Student: What is the target, and where does the binder sit?

Tutor: It is a bacterial DNA-binding protein of the MmcQ/YjbR family. The site spans strands and loops, mixing aromatic and aliphatic side chains with lysines.

Student: The target sequence is: MHFDDLRAYLQSKAGTFEDFPFGPEPLVAKVRGKMFALVSFRKSPLRISLKCDPNYAIVLRETYPAIQAGYHLNKRHWNTVTLDGSIPEEEVLKMIDQSYKLVVKSLPKAQQQNLESSQ

The starting minibinder, 78 residues long, is: GKLTQADMYEMMSILAEIDNLDPSGLSKKQMRKRIKRYSKMAKKVKAFLKDHGDKKHPVKLEVLNKIIAAVKALKKAL

The predicted pose of the binder on its target:
């Protein structure tokens, strides 16, 4: 998966704002001010950090060697995925969707409804 | 002031933690630890922003503002 394709997919999520709050990288994707993806893109392969249910995060790390506990993030709630081709792209997209949904679910219900109507 | 690579990783960790902040789920000891940690980082970020004055893009100012707001919320919950 190329960085431009990954970036476009992140931006396709309703209410997504792209930011560089910590310097030239990572690229940070936010929804209503909350982070749901952090992308390290200056070195190959790409790495993306995603929020994940803590129990499922363990399952993913056991299933995929390219998935590790969140790099410099809460290790219970974040995974870092190395996009080295060992994980099918559709599975990476599902993990992005799951991260986005978890973060949106943490928003006040009015904001969640606003995101649905702004699609 | 300068921000090292370690400071940047600490900001990432703090911001991710703040995104899910719920003071009612923290003991007073846990809240005091977070206040100390976040205040230390806020001081570093504030010094950095002061030294780099003319910000056209306040990305790091947003980080400072979020950390300060989190400290205020924790202090109020104590």
């Amino acid at each position: 998966m190329h960085f431009d394709d990954l970036r476009a997919y992140l931006q396709s999520k309703a209410g997504t704002f792209e930011d560089f709050p910590f310097g030239p990288e990572p690229l940070v994707a936010k929804v209503r001010g909350k982070m749901f993806a952090l992308v390290s893109f200056r070195k190959s392969p790409l790495r993306i950090s995603l929020k994940c249910d803590p129990n499922y995060a363990i399952v993913l790390r056991e299933t995929y060697p390219a998935i590790q506990a969140g790099y410099h993030l809460n290790k219970r709630h974040w995974n870092t995925v190395t996009l080295d081709g060992s994980i099918p792209e559709e599975e990476v997209l599902k993990m992005i969707d799951q991260s986005y949904k978890l973060v949106v679910k943490s928003l006040p219900k009015a904001q969640q409804q606003n995101l649905e109507s702004s699609q | 002031g300068k921000l090292t690579q370690a400071d940047m990783y600490e900001m990432m960790s703090i911001l991710a933690e703040i995104d899910n902040l719920d003071p009612s789920g923290l003991s007073k000891k846990q809240m005091r630890k977070r206040i100390k940690r976040y205040s230390k980082m806020a001081k570093k970020v504030k010094a950095f922003l002061k030294d780099h004055g003319d910000k056209k893009h306040p990305v790091k100012l947003e980080v400072l503002n979020k950390i300060i707001a989190a400290v205020k919320a924790l202090k109020k919950a104590l």

What is our evidence?

Tutor: Every structure and binding outcome here is computed, not measured. Each variant is compared with the baseline, the best design so far.

Student: What is the expected outcome of the binder substitutions K60S and K66F?

Tutor: Binding is likely much impaired. In helix 3, K60 grazes target P21, F22 and G23, while K66 hydrogen-bonds to the target's G33 backbone, despite lying near target K30. The variant has no reliable pose. Phenylalanine cannot donate that bond, which may matter, but either substitution could be responsible.

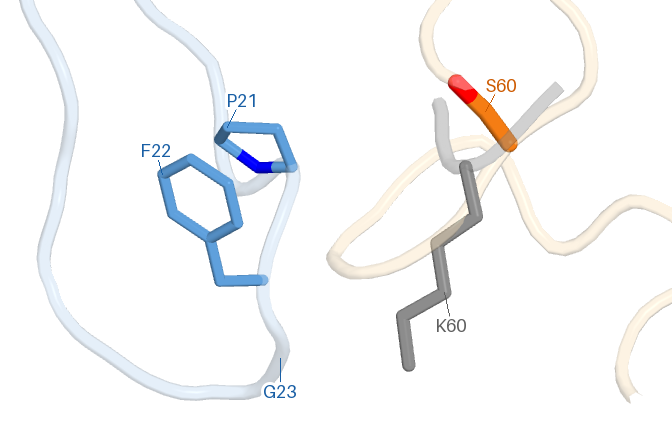
K60S, overlaid on the baseline pose near target P21, F22 and G23, with the old side chain gray, the new orange and the target blue. These views use one predicted model apiece and draw its polar contacts as dashes; a bond that most other predictions lack is treated as absent in the text.

Student: Is binding gained or reduced with V59A?

Tutor: Predicted binding gains greatly, and this becomes the baseline. Both side chains rest against target D19 and P21 from helix 3, so the contacts alone don't explain it. Perhaps the smaller, helix-friendly alanine fits a tight spot more easily.

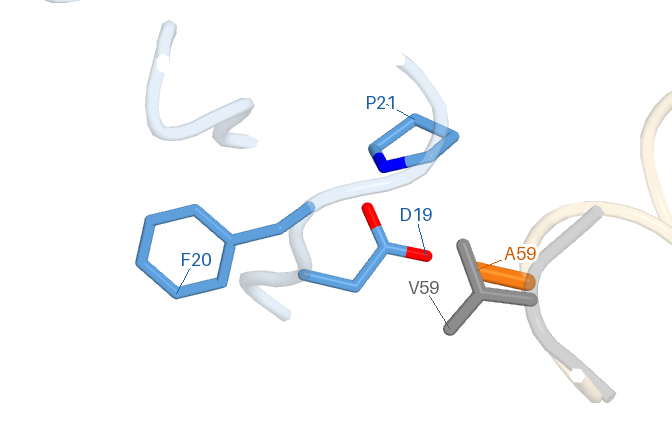
V59A beside target D19, F20 and P21.

Student: Can K2N be regarded as beneficial?

Tutor: No, it is predicted to be inconsequential, so K2 stays. Neither side chain at this loop position keeps contact with the target.

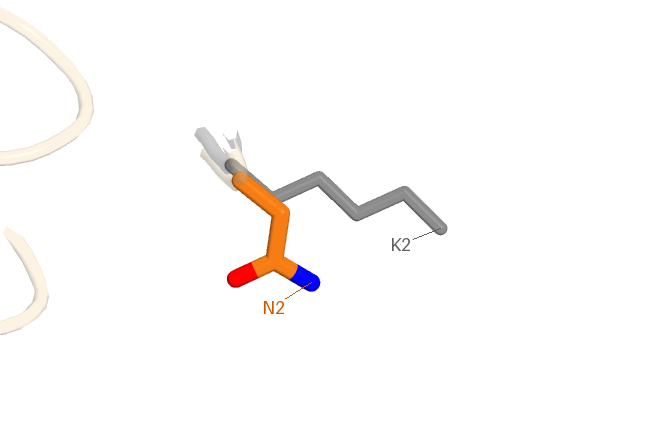
K2N, with no target residue close enough to draw.

Student: How should A59R compare with the baseline?

Tutor: Binding is likely far weaker. Alanine's packing against target D19 and P21 gives way to an uncertain placement. Arginine could in principle pair with that aspartate, but its bulk seems to count for more, consistent with alanine outdoing valine.

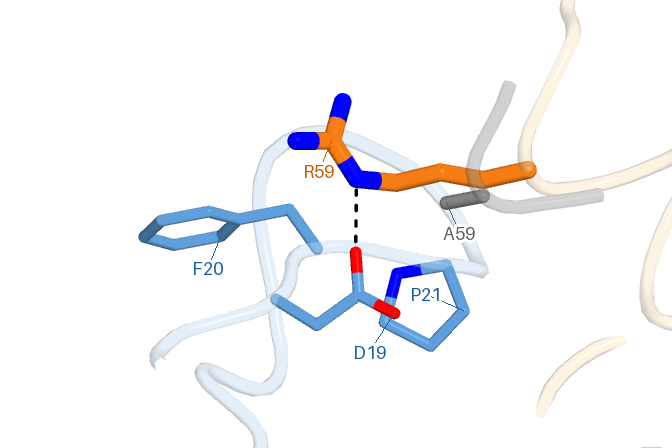
A59R beside target D19, F20 and P21.

Student: Do A16K, D19H and E62Q raise or reduce binding?

Tutor: They sharply reduce predicted binding, leaving no dependable pose. Binder A16 brushes target M35, L73 and W78. Binder D19 lies against target K34 and hydrogen-bonds to the M35 backbone, and binder E62 forms a salt bridge with target K30. Removing two acids and adding a lysine plausibly suits this lysine-bearing site poorly, though the effects cannot be separated.

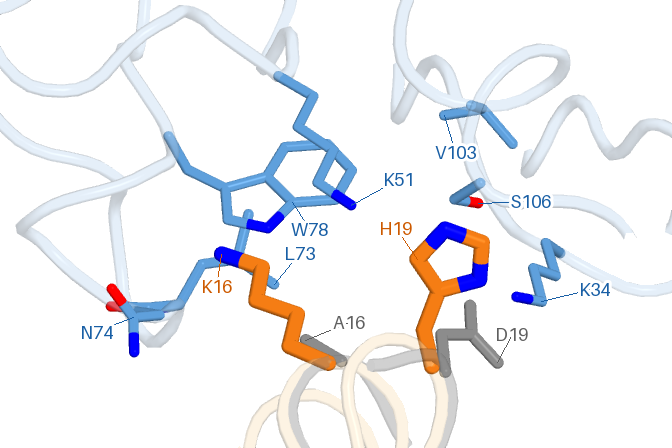
D19H and A16K, overlaid on the baseline pose near target K34, K51, L73 and W78.

Student: Are Y9H and D19N helpful together?

Tutor: No, they are predicted to be very detrimental, and the binder's placement becomes unclear. Y9 packs against target Y71 and H72, where histidine would offer a smaller ring. Asparagine keeps roughly the shape of binder D19 but drops its charge beside target K34. Either loss could matter.

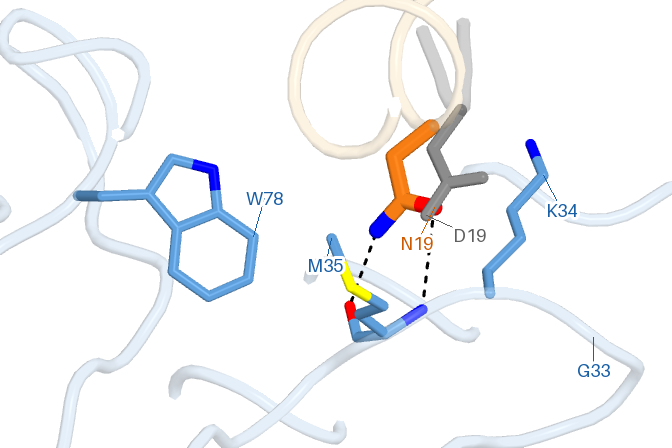
D19N near target G33, K34, M35 and W78.

Student: What is expected of M8W, Y9H and N20W?

Tutor: Binding is likely severely impaired, with no convincing pose. In helix 1, M8 meets target F22, Y9 meets target Y71 and H72, and N20 hydrogen-bonds to target K51. Two tryptophans may crowd this face, although Y9H could also contribute.

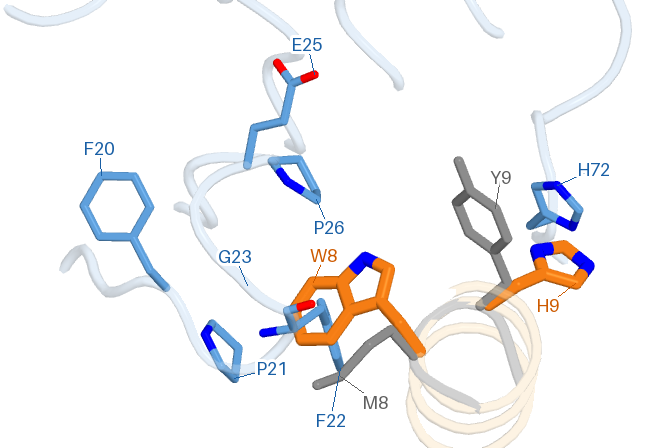
M8W and Y9H, overlaid on the baseline pose near target P21, F22, P26 and H72.

Student: Is binding gained or reduced with N20Y and K66M?

Tutor: Greatly reduced, in the prediction. Y20 packs against target K51 and H77 in place of the K51 hydrogen bond, and M66 only skims target G33, losing its backbone bond. Binder D19 gains a salt bridge with target K51 but loses its K34 packing and M35 bond, while A59 loses contact with target D19. The new contacts apparently cannot repay those losses.

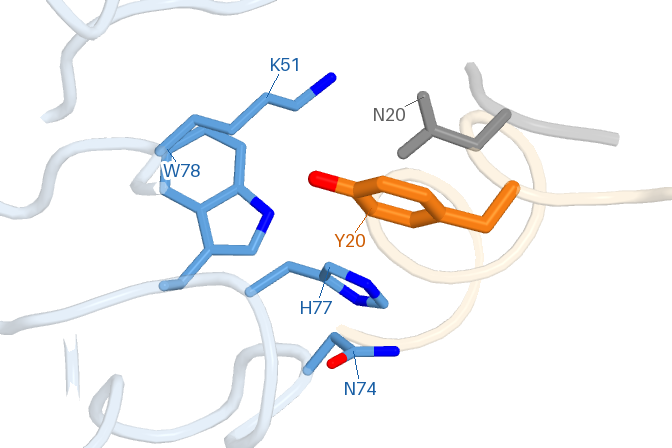
N20Y near target K51, N74, H77 and W78.

Student: Does A16L benefit engagement of the target?

Tutor: No, it is predicted to be strongly detrimental. Alanine lightly touches target M35, L73 and W78, whereas leucine yields no trustworthy pose. Those neighbours are hydrophobic, so the likely problem is lack of room.

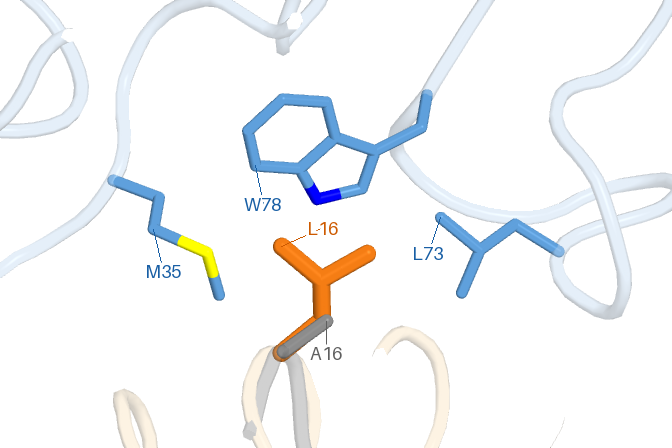
A16L beside target M35, L73 and W78.

Student: What is the outlook for M12L with N20F?

Tutor: Binding is likely much impaired, and the pose is unresolved. M12 nestles among target F22, P26, L38, H72 and L73, where branched leucine may fit less well than flexible methionine. F20 also cannot hydrogen-bond to target K51, so the blame is uncertain.

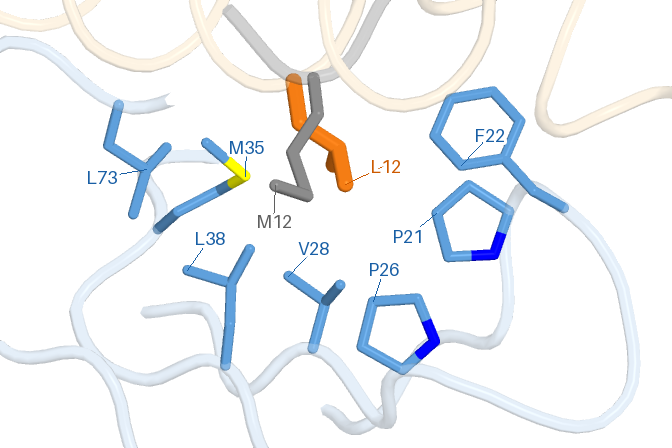
M12L among target F22, P26, L38 and L73.

Student: Does binding rise or fall with M12R, D19R and K66T?

Tutor: Predicted binding falls steeply, without a settled pose. R12 would bring charge into methionine's largely hydrophobic niche, R19 would replace an acid beside target K34, and T66 may be too short to reach target G33. Any of these could hurt.

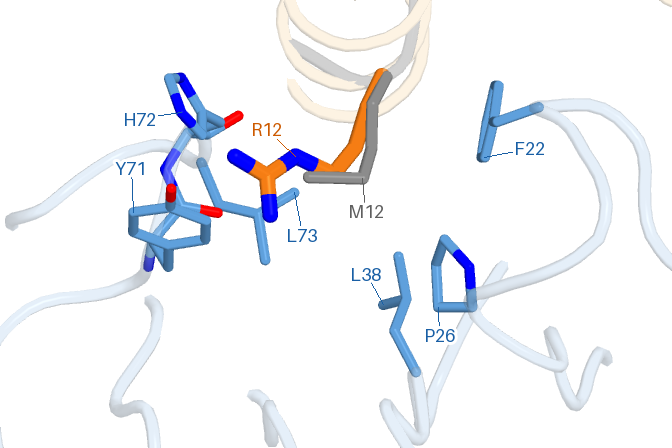
M12R, overlaid on the baseline pose near target F22, P26, L38 and L73.

Student: Can M8N and L15V be regarded as beneficial?

Tutor: Yes, the predicted benefit is large, and both join the baseline. N8 keeps methionine's contact with target F22 and adds a hydrogen bond to its backbone. V15 packs against target F22 and M35 as leucine does. The added bond is an appealing explanation, but the smaller valine may also ease the fit.

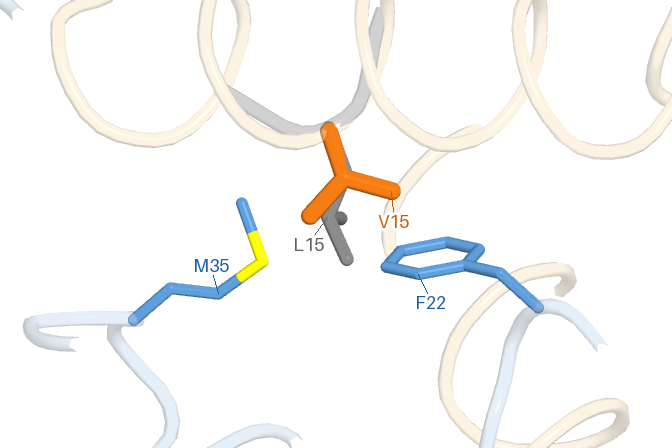
L15V beside target F22 and M35.

Student: What is the expected outcome of D54A?

Tutor: Binding is likely comparable, and D54 stays. This loop position has no lasting target contact with either side chain.

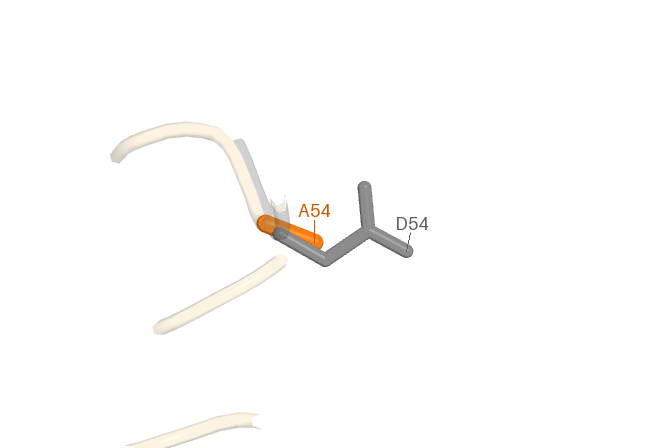
D54A, with no target residue close enough to draw.

Student: Is binding gained or reduced with N20D, G25K and I67L?

Tutor: Gained, according to the prediction, and all three carry forward. D20 turns the hydrogen bond with target K51 into a salt bridge, adding charge at similar size. Loop position 25 and helix 3 position 67 make no persistent target contact before or after. The salt bridge is the likeliest cause, though no variant isolates it.

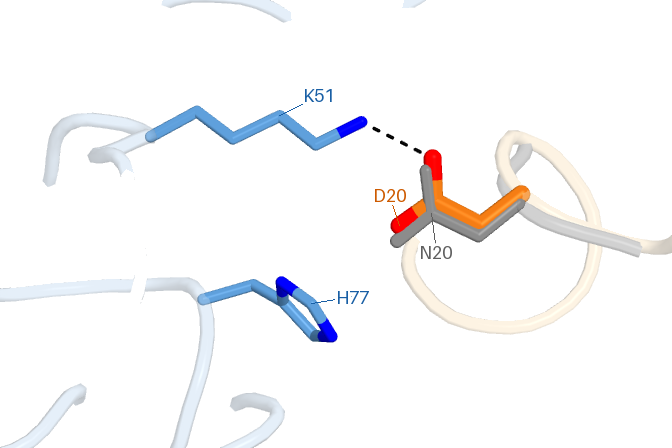
N20D near target K51 and H77.

Student: Are A16M, D19T and A59F beneficial?

Tutor: No, they are predicted to be highly detrimental, with no credible pose. Bulky side chains replace the alanines facing target W78 and target D19 and P21, probably crowding both spots. Threonine may also forfeit binder D19's bond to the target's M35 backbone.

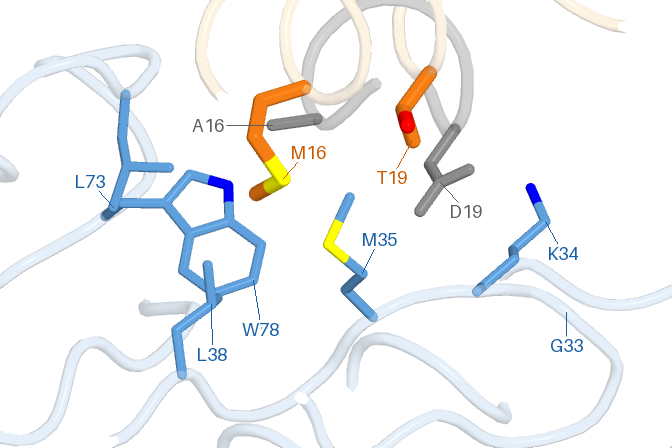
A16M and D19T near target K34, M35, L73 and W78.

Student: How should V15T with A69S compare?

Tutor: Binding is likely comparable, so neither is kept. Threonine resembles valine in shape and preserves the packing against target F22 and M35, which may explain the tolerance. Binder position 69 has no regular target contact either way.

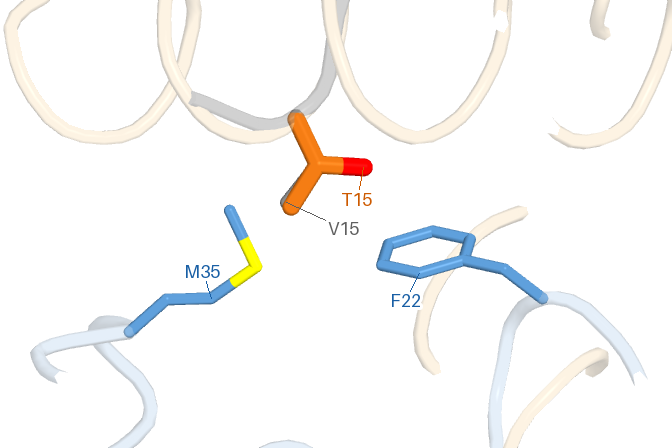
V15T beside target F22 and M35.

Student: Which design ranks best overall?

Tutor: The one carrying M8N, L15V, N20D, G25K, V59A and I67L. Its interface is confidently modelled, and its predicted binding is far better than the start's.

Its sequence is: GKLTQADNYEMMSIVAEIDDLDPSKLSKKQMRKRIKRYSKMAKKVKAFLKDHGDKKHPAKLEVLNKLIAAVKALKKAL

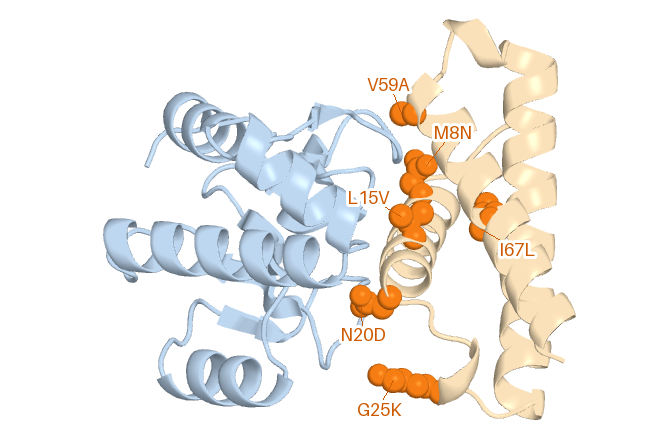
The final complex, with the target pale blue, the binder pale orange and side chains that differ from the start as orange spheres.

Student: What does this target want from a binder?

Tutor: The predictions favor a hydrophobic helix 1 face with polar ends. M11, M12 and V15 gather around target F22, with threonine tolerated at 15. Y9 packs against target Y71 and H72, and S13 shares a backbone hydrogen bond with H72. At the ends, N8 bonds to the target's F22 backbone, D19 to its M35 backbone, and D20 pairs with its K51. From helix 3, E62 pairs with target K30, while K60 and K66 bond to the backbone of target P21 and G33.

The clearest preference is for alanine over the larger side chains tried at binder positions 16 and 59, since single substitutions support it. Less certainly, because the evidence comes from combinations, the predictions favor keeping Y9, M12, D19 and K66, and avoiding aromatics at 20 and positive charge at 12, 16 or 19.